# Designing a minibinder for a JAB domain protein

How can a small helical protein grip a surface that mixes oily side chains with charged ones? This site on a JAB domain-containing protein from Streptomycetaceae sets W86, L111 and L117 alongside R66, R68 and R103, so a binder must cover the former while giving the latter polar partners.

Target: MNPQAVTTVRLTPAAAHTITTELRTADHTTETGGILLGHHSADVATIHHAGTPGPAAVRTPTYFLRDRAHAQMLADQAFAADSSVWIGEWHTHPTGRVAPSARDATTYQQLLSDPELGFTSVVALILAKRDGQWTGAAWAAHDGGIAPAALELLKPHPENEATGRPR

Starting binder: MSIYRKRLKKFLELEEFFGEFFEKFKDLDEELDDYFDKKGFTFENFDFAEFIKEFAGNPDLLFLFFMLFFSDPFFELISSFLK

The predicted pose of the binder on its target:
Amino acid sequence: MNPQAVTTVRLTPAAAHTITTELRTADHTTETGGILLGHHSADVATIHHAGTPGPAAVRTPTYFLRDRAHAQMLADQAFAADSSVWIGEWHTHPTGRVAPSARDATTYQQLLSDPELGFTSVVALILAKRDGQWTGAAWAAHDGGIAPAALELLKPHPENEATGRPR
Amino acid sequence: MSIYRKRLKKFLELEEFFGEFFEKFKDLDEELDDYFDKKGFTFENFDFAEFIKEFAGNPDLLFLFFMLFFSDPFFELISSFLK
Repeated sequence: MNPQAVTTVRLTPAAAHTITTELRTADHTTETGGILLGHHSADVATIHHAGTPGPAAVRTPTYFLRDRAHAQMLADQAFAADSSVWIGEWHTHPTGRVAPSARDATTYQQLLSDPELGFTSVVALILAKRDGQWTGAAWAAHDGGIAPAALELLKPHPENEATGRPR
Repeated sequence: MSIYRKRLKKFLELEEFFGEFFEKFKDLDEELDDYFDKKGFTFENFDFAEFIKEFAGNPDLLFLFFMLFFSDPFFELISSFLK
């Protein structure tokens, strides 16, 4: 077992908003998705920003290719904003499966096997619509495996302020 | 180029490469997905010997699988199949 394997994926309200906004506007007969930007510390991956496909994305029911320039721009913007780095990707499966495909698994394995990248973990967030309802699962790929991870949706920062009592 | 930009660049390149590859080998893509779905999806429990037995009559699929999962020079070899 990899002691630094991701077991929990945390999704900020901003990242969740981007994903749900794309889900509302996308044609669910094709894949859509984006990159995931954030931090990995210990066994937790925190997703601060989610990408969108970009204007040059290619989408079919079985083939989704992100706009490369758009994705790179989003990563640069996230790093400038809060030092977030690329940690994974999200996409939908029109088939209803919330697990990575063989193509997804192959991509993750090639990233993890490249010693020049030093990549120990890739996060995947896979979403599917079943019976009119979106469901999803988080996954962590490591050298030798892909395992489910717990998905936590972080709450927005409360705007509760202590109010002075008139007294 | 920072390591984080290199990682993302490699991901985007692999996505395009595998997209083009599986477009040319559509039946193999479906066979792999069906097999992974039947076995439950986890590399931790993946039985390579059982996979080889099940697909022994499909040498293109076996070749693809071994190159995809076992080779750092995989990208260059598979590129020659797409050119």

All structures and outcomes here are computed, and none has been tested experimentally. Each mutant makes substitutions in the best design so far and is compared with it.

## F36→I

Problem: Is F36→I good or bad for predicted binding?

Solution: Neither, so it is set aside. Both side chains rest against target A102, suggesting that this contact needs no aromatic ring.

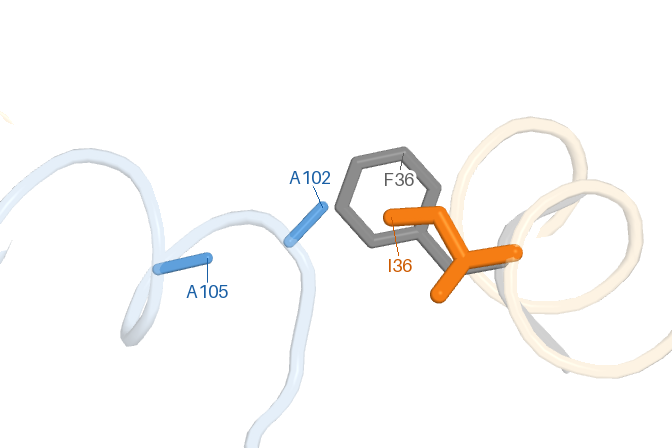
F36→I near target A102 and A105, with the old side chain gray, the new one orange and target residues blue. Here and below, any dashes link polar atoms that lie close in one sampled model; the text counts only contacts that most of the models share.

## Y4→L + F74→H

Problem: Would Y4→L + F74→H bind less well?

Solution: No, about as well in the model, and neither substitution is kept. Leucine takes over tyrosine's contact with target V85, while neither residue at binder position 74 steadily touches the target.

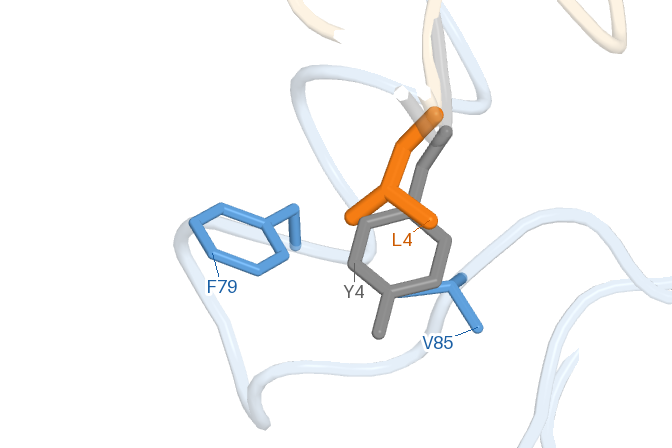
Y4→L near target F79 and V85.

## F75→K

Problem: Is there any binding benefit from F75→K?

Solution: Yes, a predicted benefit, and it is carried forward. F75 has no lasting target contact, whereas K75 hydrogen-bonds through its backbone to target Q110. Binder F41 also gains a backbone bond with target I146. Lysine may help by shifting how the binder sits, since its charge finds no target partner.

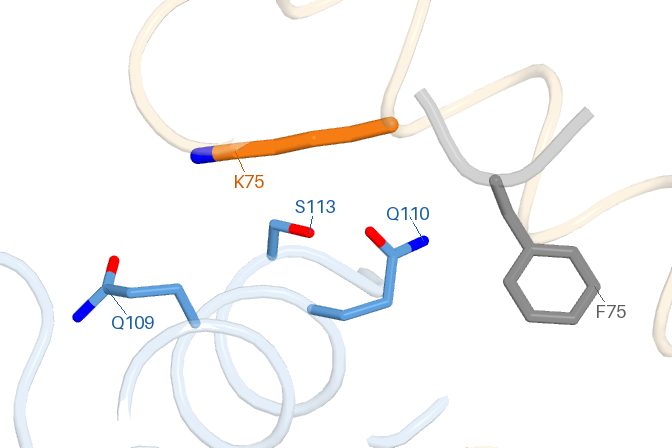
F75→K near target Q109, Q110 and S113, with the old binder overlaid on the new pose.

## R7→Q + G19→N

Problem: Could R7→Q + G19→N cost the binder some grip?

Solution: No, the predicted grip tightens, and both are kept. Q7 preserves arginine's contacts with target W86, F119 and the L117 backbone, but loses the bond to G118. Where glycine only grazes the target, N19 lies against Y63 and L65 and hydrogen-bonds to R103 and the F64 backbone. Either substitution could be responsible.

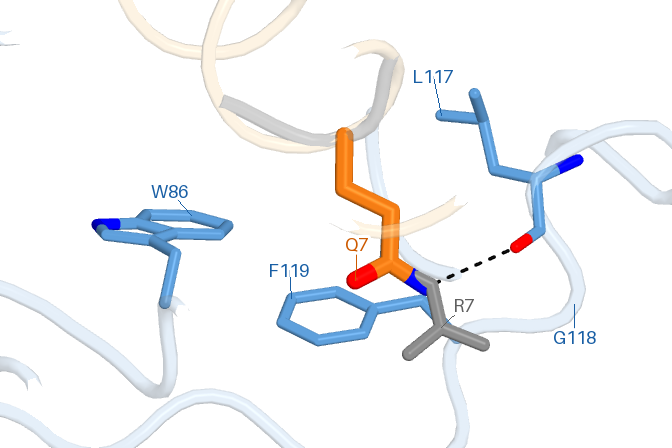
R7→Q near target W86, L117, G118 and F119.

## L14→M + F69→L

Problem: Is L14→M + F69→L good or bad for binding?

Solution: Very bad, by prediction, so it is dropped. M14 keeps target Q110 but loses L111. F69 covers target A105, T106 and Q109, while leucine merely brushes T106. Either loss of packing could explain the decline.

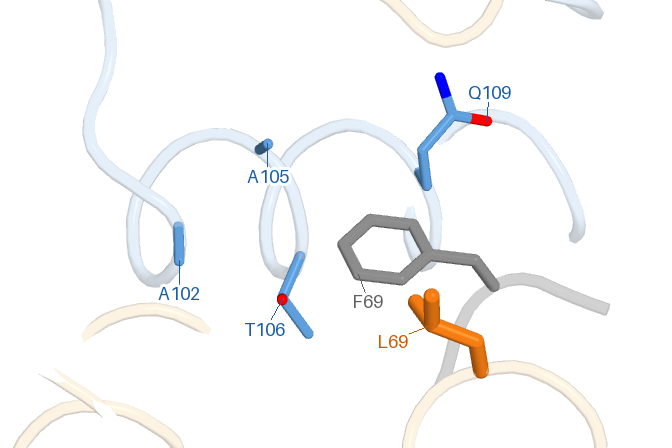
F69→L near target A102, A105, T106 and Q109.

## F11→I

Problem: Would F11→I bind less well?

Solution: Yes, the model says less well, so F11 stays. Its ring spans target R66, W86, E89, T107 and L111. Isoleucine retains W86 and L111 and adds F119 but loses the rest, probably because it lacks the ring's reach.

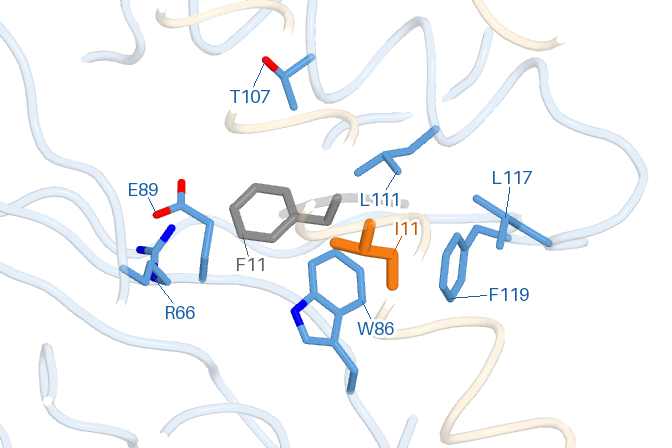
F11→I near target R66, W86, E89, T107, L111 and F119.

## E16→V

Problem: Does E16→V bring any benefit?

Solution: None. It is a large predicted liability and is discarded. Valine still touches target L65 but cannot replace glutamate's salt bridge to R68, so the charge appears to matter.

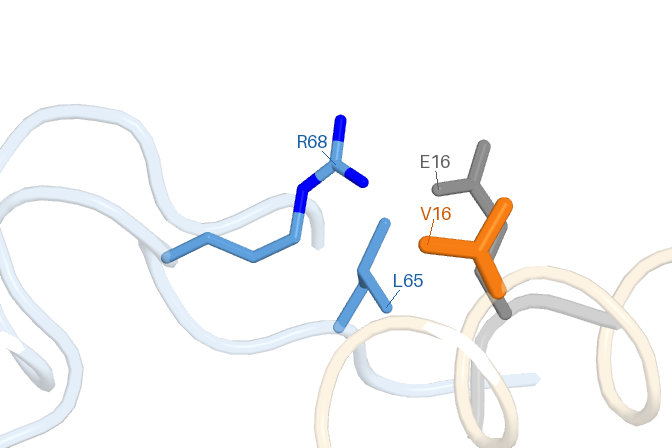
E16→V near target L65 and R68.

## L68→N

Problem: Could L68→N weaken the binder's hold?

Solution: Yes, the predicted hold loosens sharply, so leucine stays. Binder L68 leans on target T106, while asparagine makes no steady contact. Binder E23 also loses its salt bridge to target R103, suggesting that leucine supports the wider arrangement.

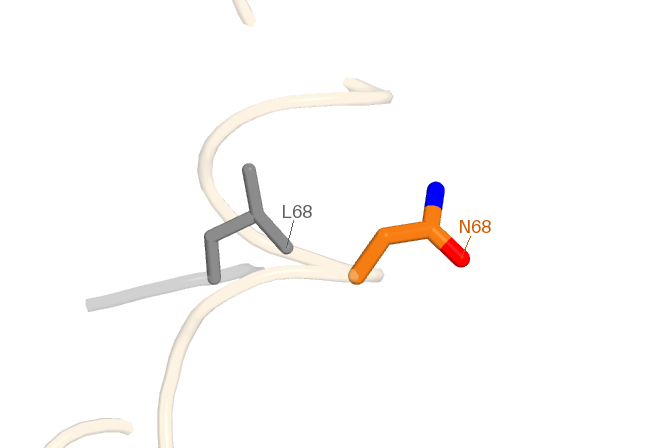
L68→N, with the old binder overlaid on the new pose.

## L12→D

Problem: Is L12→D good or bad for binding?

Solution: Very bad in the model, and it is not kept. Leucine nestles against target R66, R68 and A71. Aspartate forms salt bridges with those arginines but leaves A71, and binder R5 loses its bridge to target D76. The new charge pairs apparently cannot repay the lost hydrophobic packing.

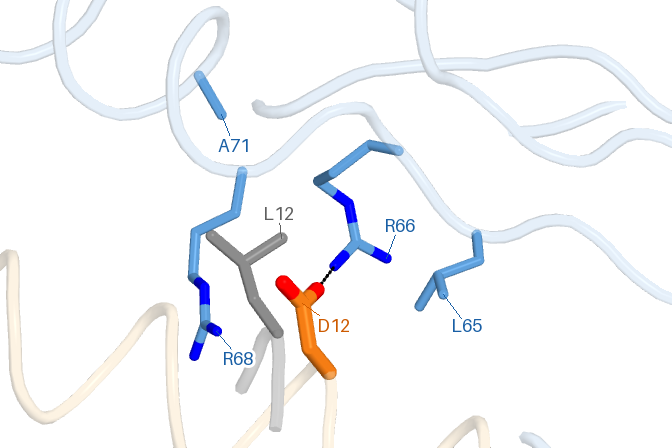
L12→D near target L65, R66, R68 and A71.

## K83→M

Problem: Would K83→M bind less well?

Solution: Yes, far less well by prediction, so lysine stays. The binder's terminal K83 forms a salt bridge with target E116, while methionine finds no stable partner. That pairing may pin down the end of the chain.

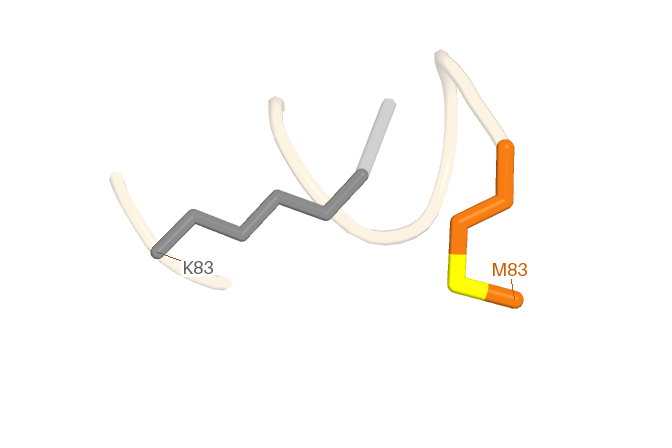
K83→M, with the old binder overlaid on the new pose.

## L14→V + F22→A

Problem: Is anything gained from L14→V + F22→A?

Solution: No, the pair is a large predicted liability and is dropped. V14 trades target L111 for T107, and A22 keeps target R103 but loses T106. Both side chains shrink, and this mutant cannot separate their effects.

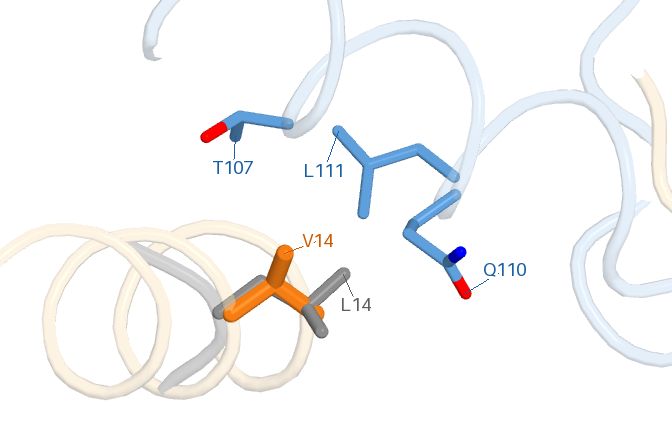
L14→V near target T107, Q110 and L111.

## F43→H

Problem: Could F43→H cost the binder some grip?

Solution: Yes, the modelled grip loosens greatly, so F43 stays. Histidine still meets target G144 and G145 but loses Q109, and binder F41 loses its backbone bond with target I146. The smaller, more polar ring may seat this loop poorly.

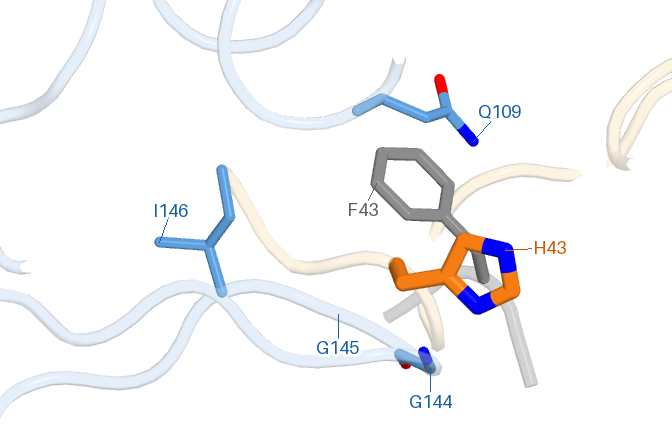
F43→H near target Q109, G144, G145 and I146.

## F22→A

Problem: Is F22→A alone good or bad for binding?

Solution: Very bad, by prediction, and it is discarded. Alanine again loses target T106, and binder E23 loses its salt bridge to target R103. Removing this ring is enough for a large decline, leaving the effect of L14→V unknown.

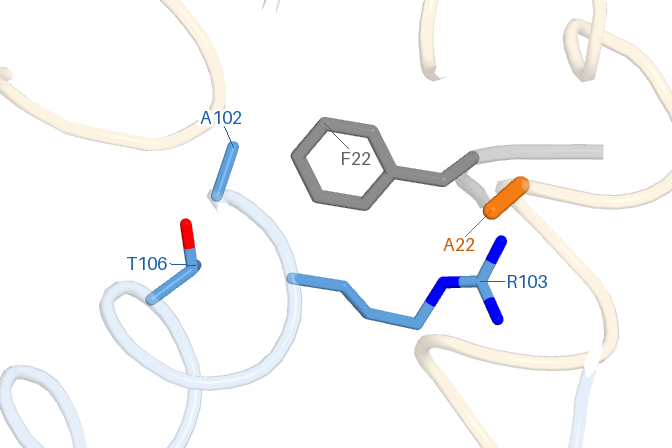
F22→A near target A102, R103 and T106.

## F41→I

Problem: Would F41→I bind less well?

Solution: Yes, far less well in the model, so F41 stays. It lies against target P100, A105 and I146 and bonds backbone to backbone with I146. Isoleucine keeps none of this, suggesting that the ring holds the loop in place.

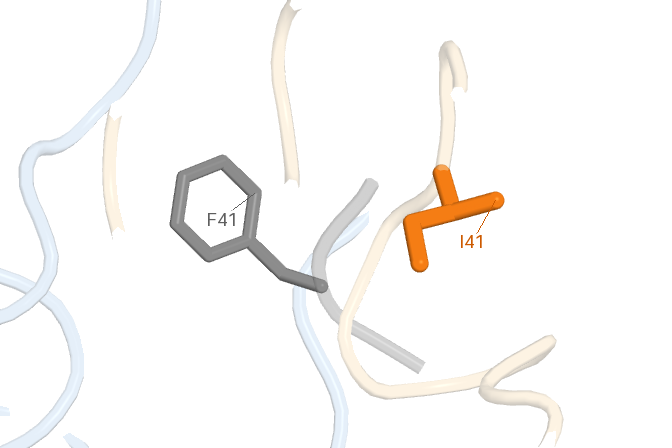
F41→I, with the old binder overlaid on the new pose.

## F11→D + K75→E

Problem: Is there any benefit from F11→D + K75→E?

Solution: None. The pair is a large predicted liability and is dropped. The model cannot place this mutant reliably, so its contacts are unknown. Putting a charge in F11's place beside target W86 and L111 is plausibly costly, but reversing the charge of K75, which meets target Q110, may contribute.

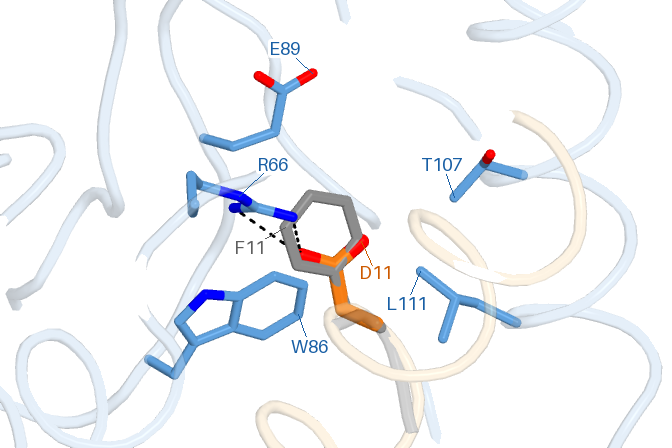
F11→D near target R66, W86, E89, T107 and L111.

## D29→E

Problem: Could D29→E loosen the binder's grip?

Solution: No, the predicted grip tightens, and E29 is carried forward. Glutamate keeps aspartate's salt bridge to target R103, and also lies against that residue and hydrogen-bonds to its backbone. The extra methylene probably supplies the reach.

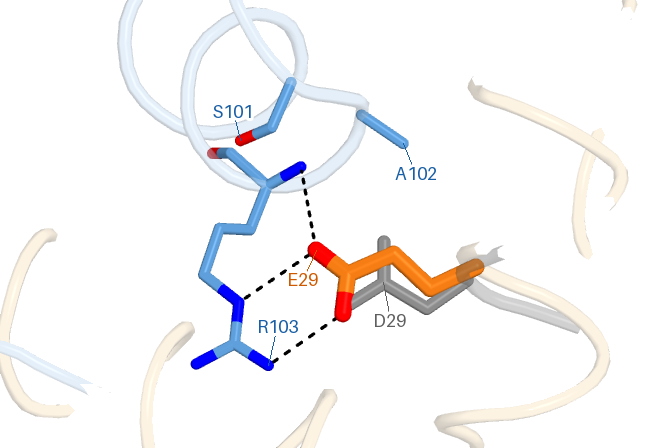
D29→E near target S101, A102 and R103.

## N19→G

Problem: Is N19→G good or bad for binding?

Solution: Neither, by prediction, so N19 stays. Glycine gives up target Y63 and F64 but bonds to R103 through its own backbone. Asparagine thus seems dispensable here. That hints that R7→Q drove the earlier gain, though the arrival of E29 clouds the comparison.

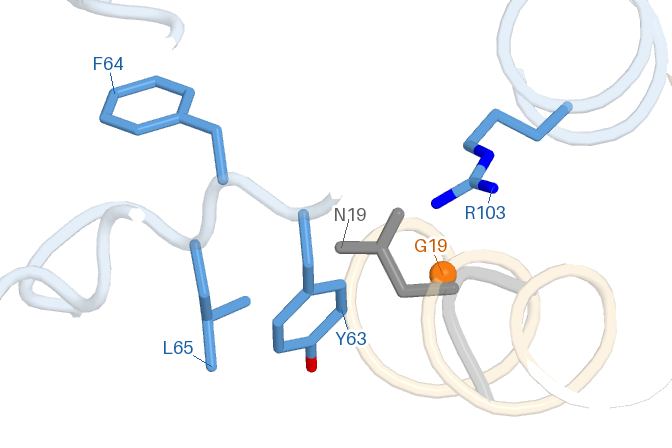
N19→G near target Y63, F64, L65 and R103.

## The resulting design

The best design overall carries R7→Q + G19→N + D29→E + F75→K. It is predicted to bind far better than the starting binder, with a confidently modelled interface.

Final binder: MSIYRKQLKKFLELEEFFNEFFEKFKDLEEELDDYFDKKGFTFENFDFAEFIKEFAGNPDLLFLFFMLFFSDPFKELISSFLK

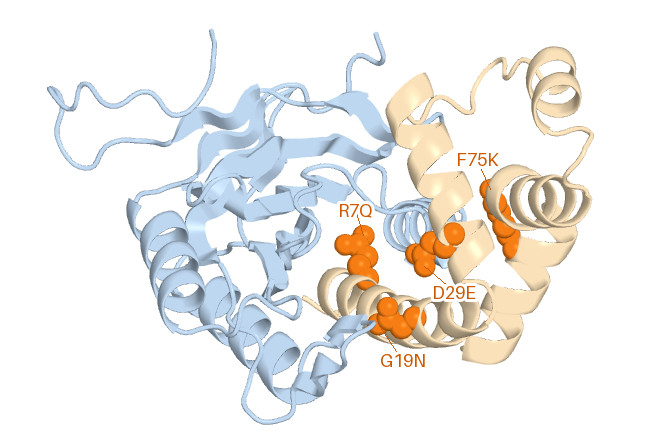
The final complex, with the target pale blue, the binder pale orange and substituted side chains as orange spheres.

## What does this target want?

The predictions favor phenylalanine at binder positions 11, 22, 41 and 43, covering target W86, T106, I146 and G145 respectively, and leucine at 12 and 68. L14 and F69 look worth retaining, though neither is tested alone.

Among polar binder residues, they favor E16 for target R68, the longer acid E29 for target R103, and K83 for target E116. K75 is preferred to phenylalanine, and Q7 probably to arginine. Binder positions 4, 19, 36 and 74 tolerate the alternatives tried.

The predictions argue against shrinking the anchoring rings, removing the charges at binder positions 16 and 83, or making the leucines at 12 and 68 polar, even when new salt bridges result.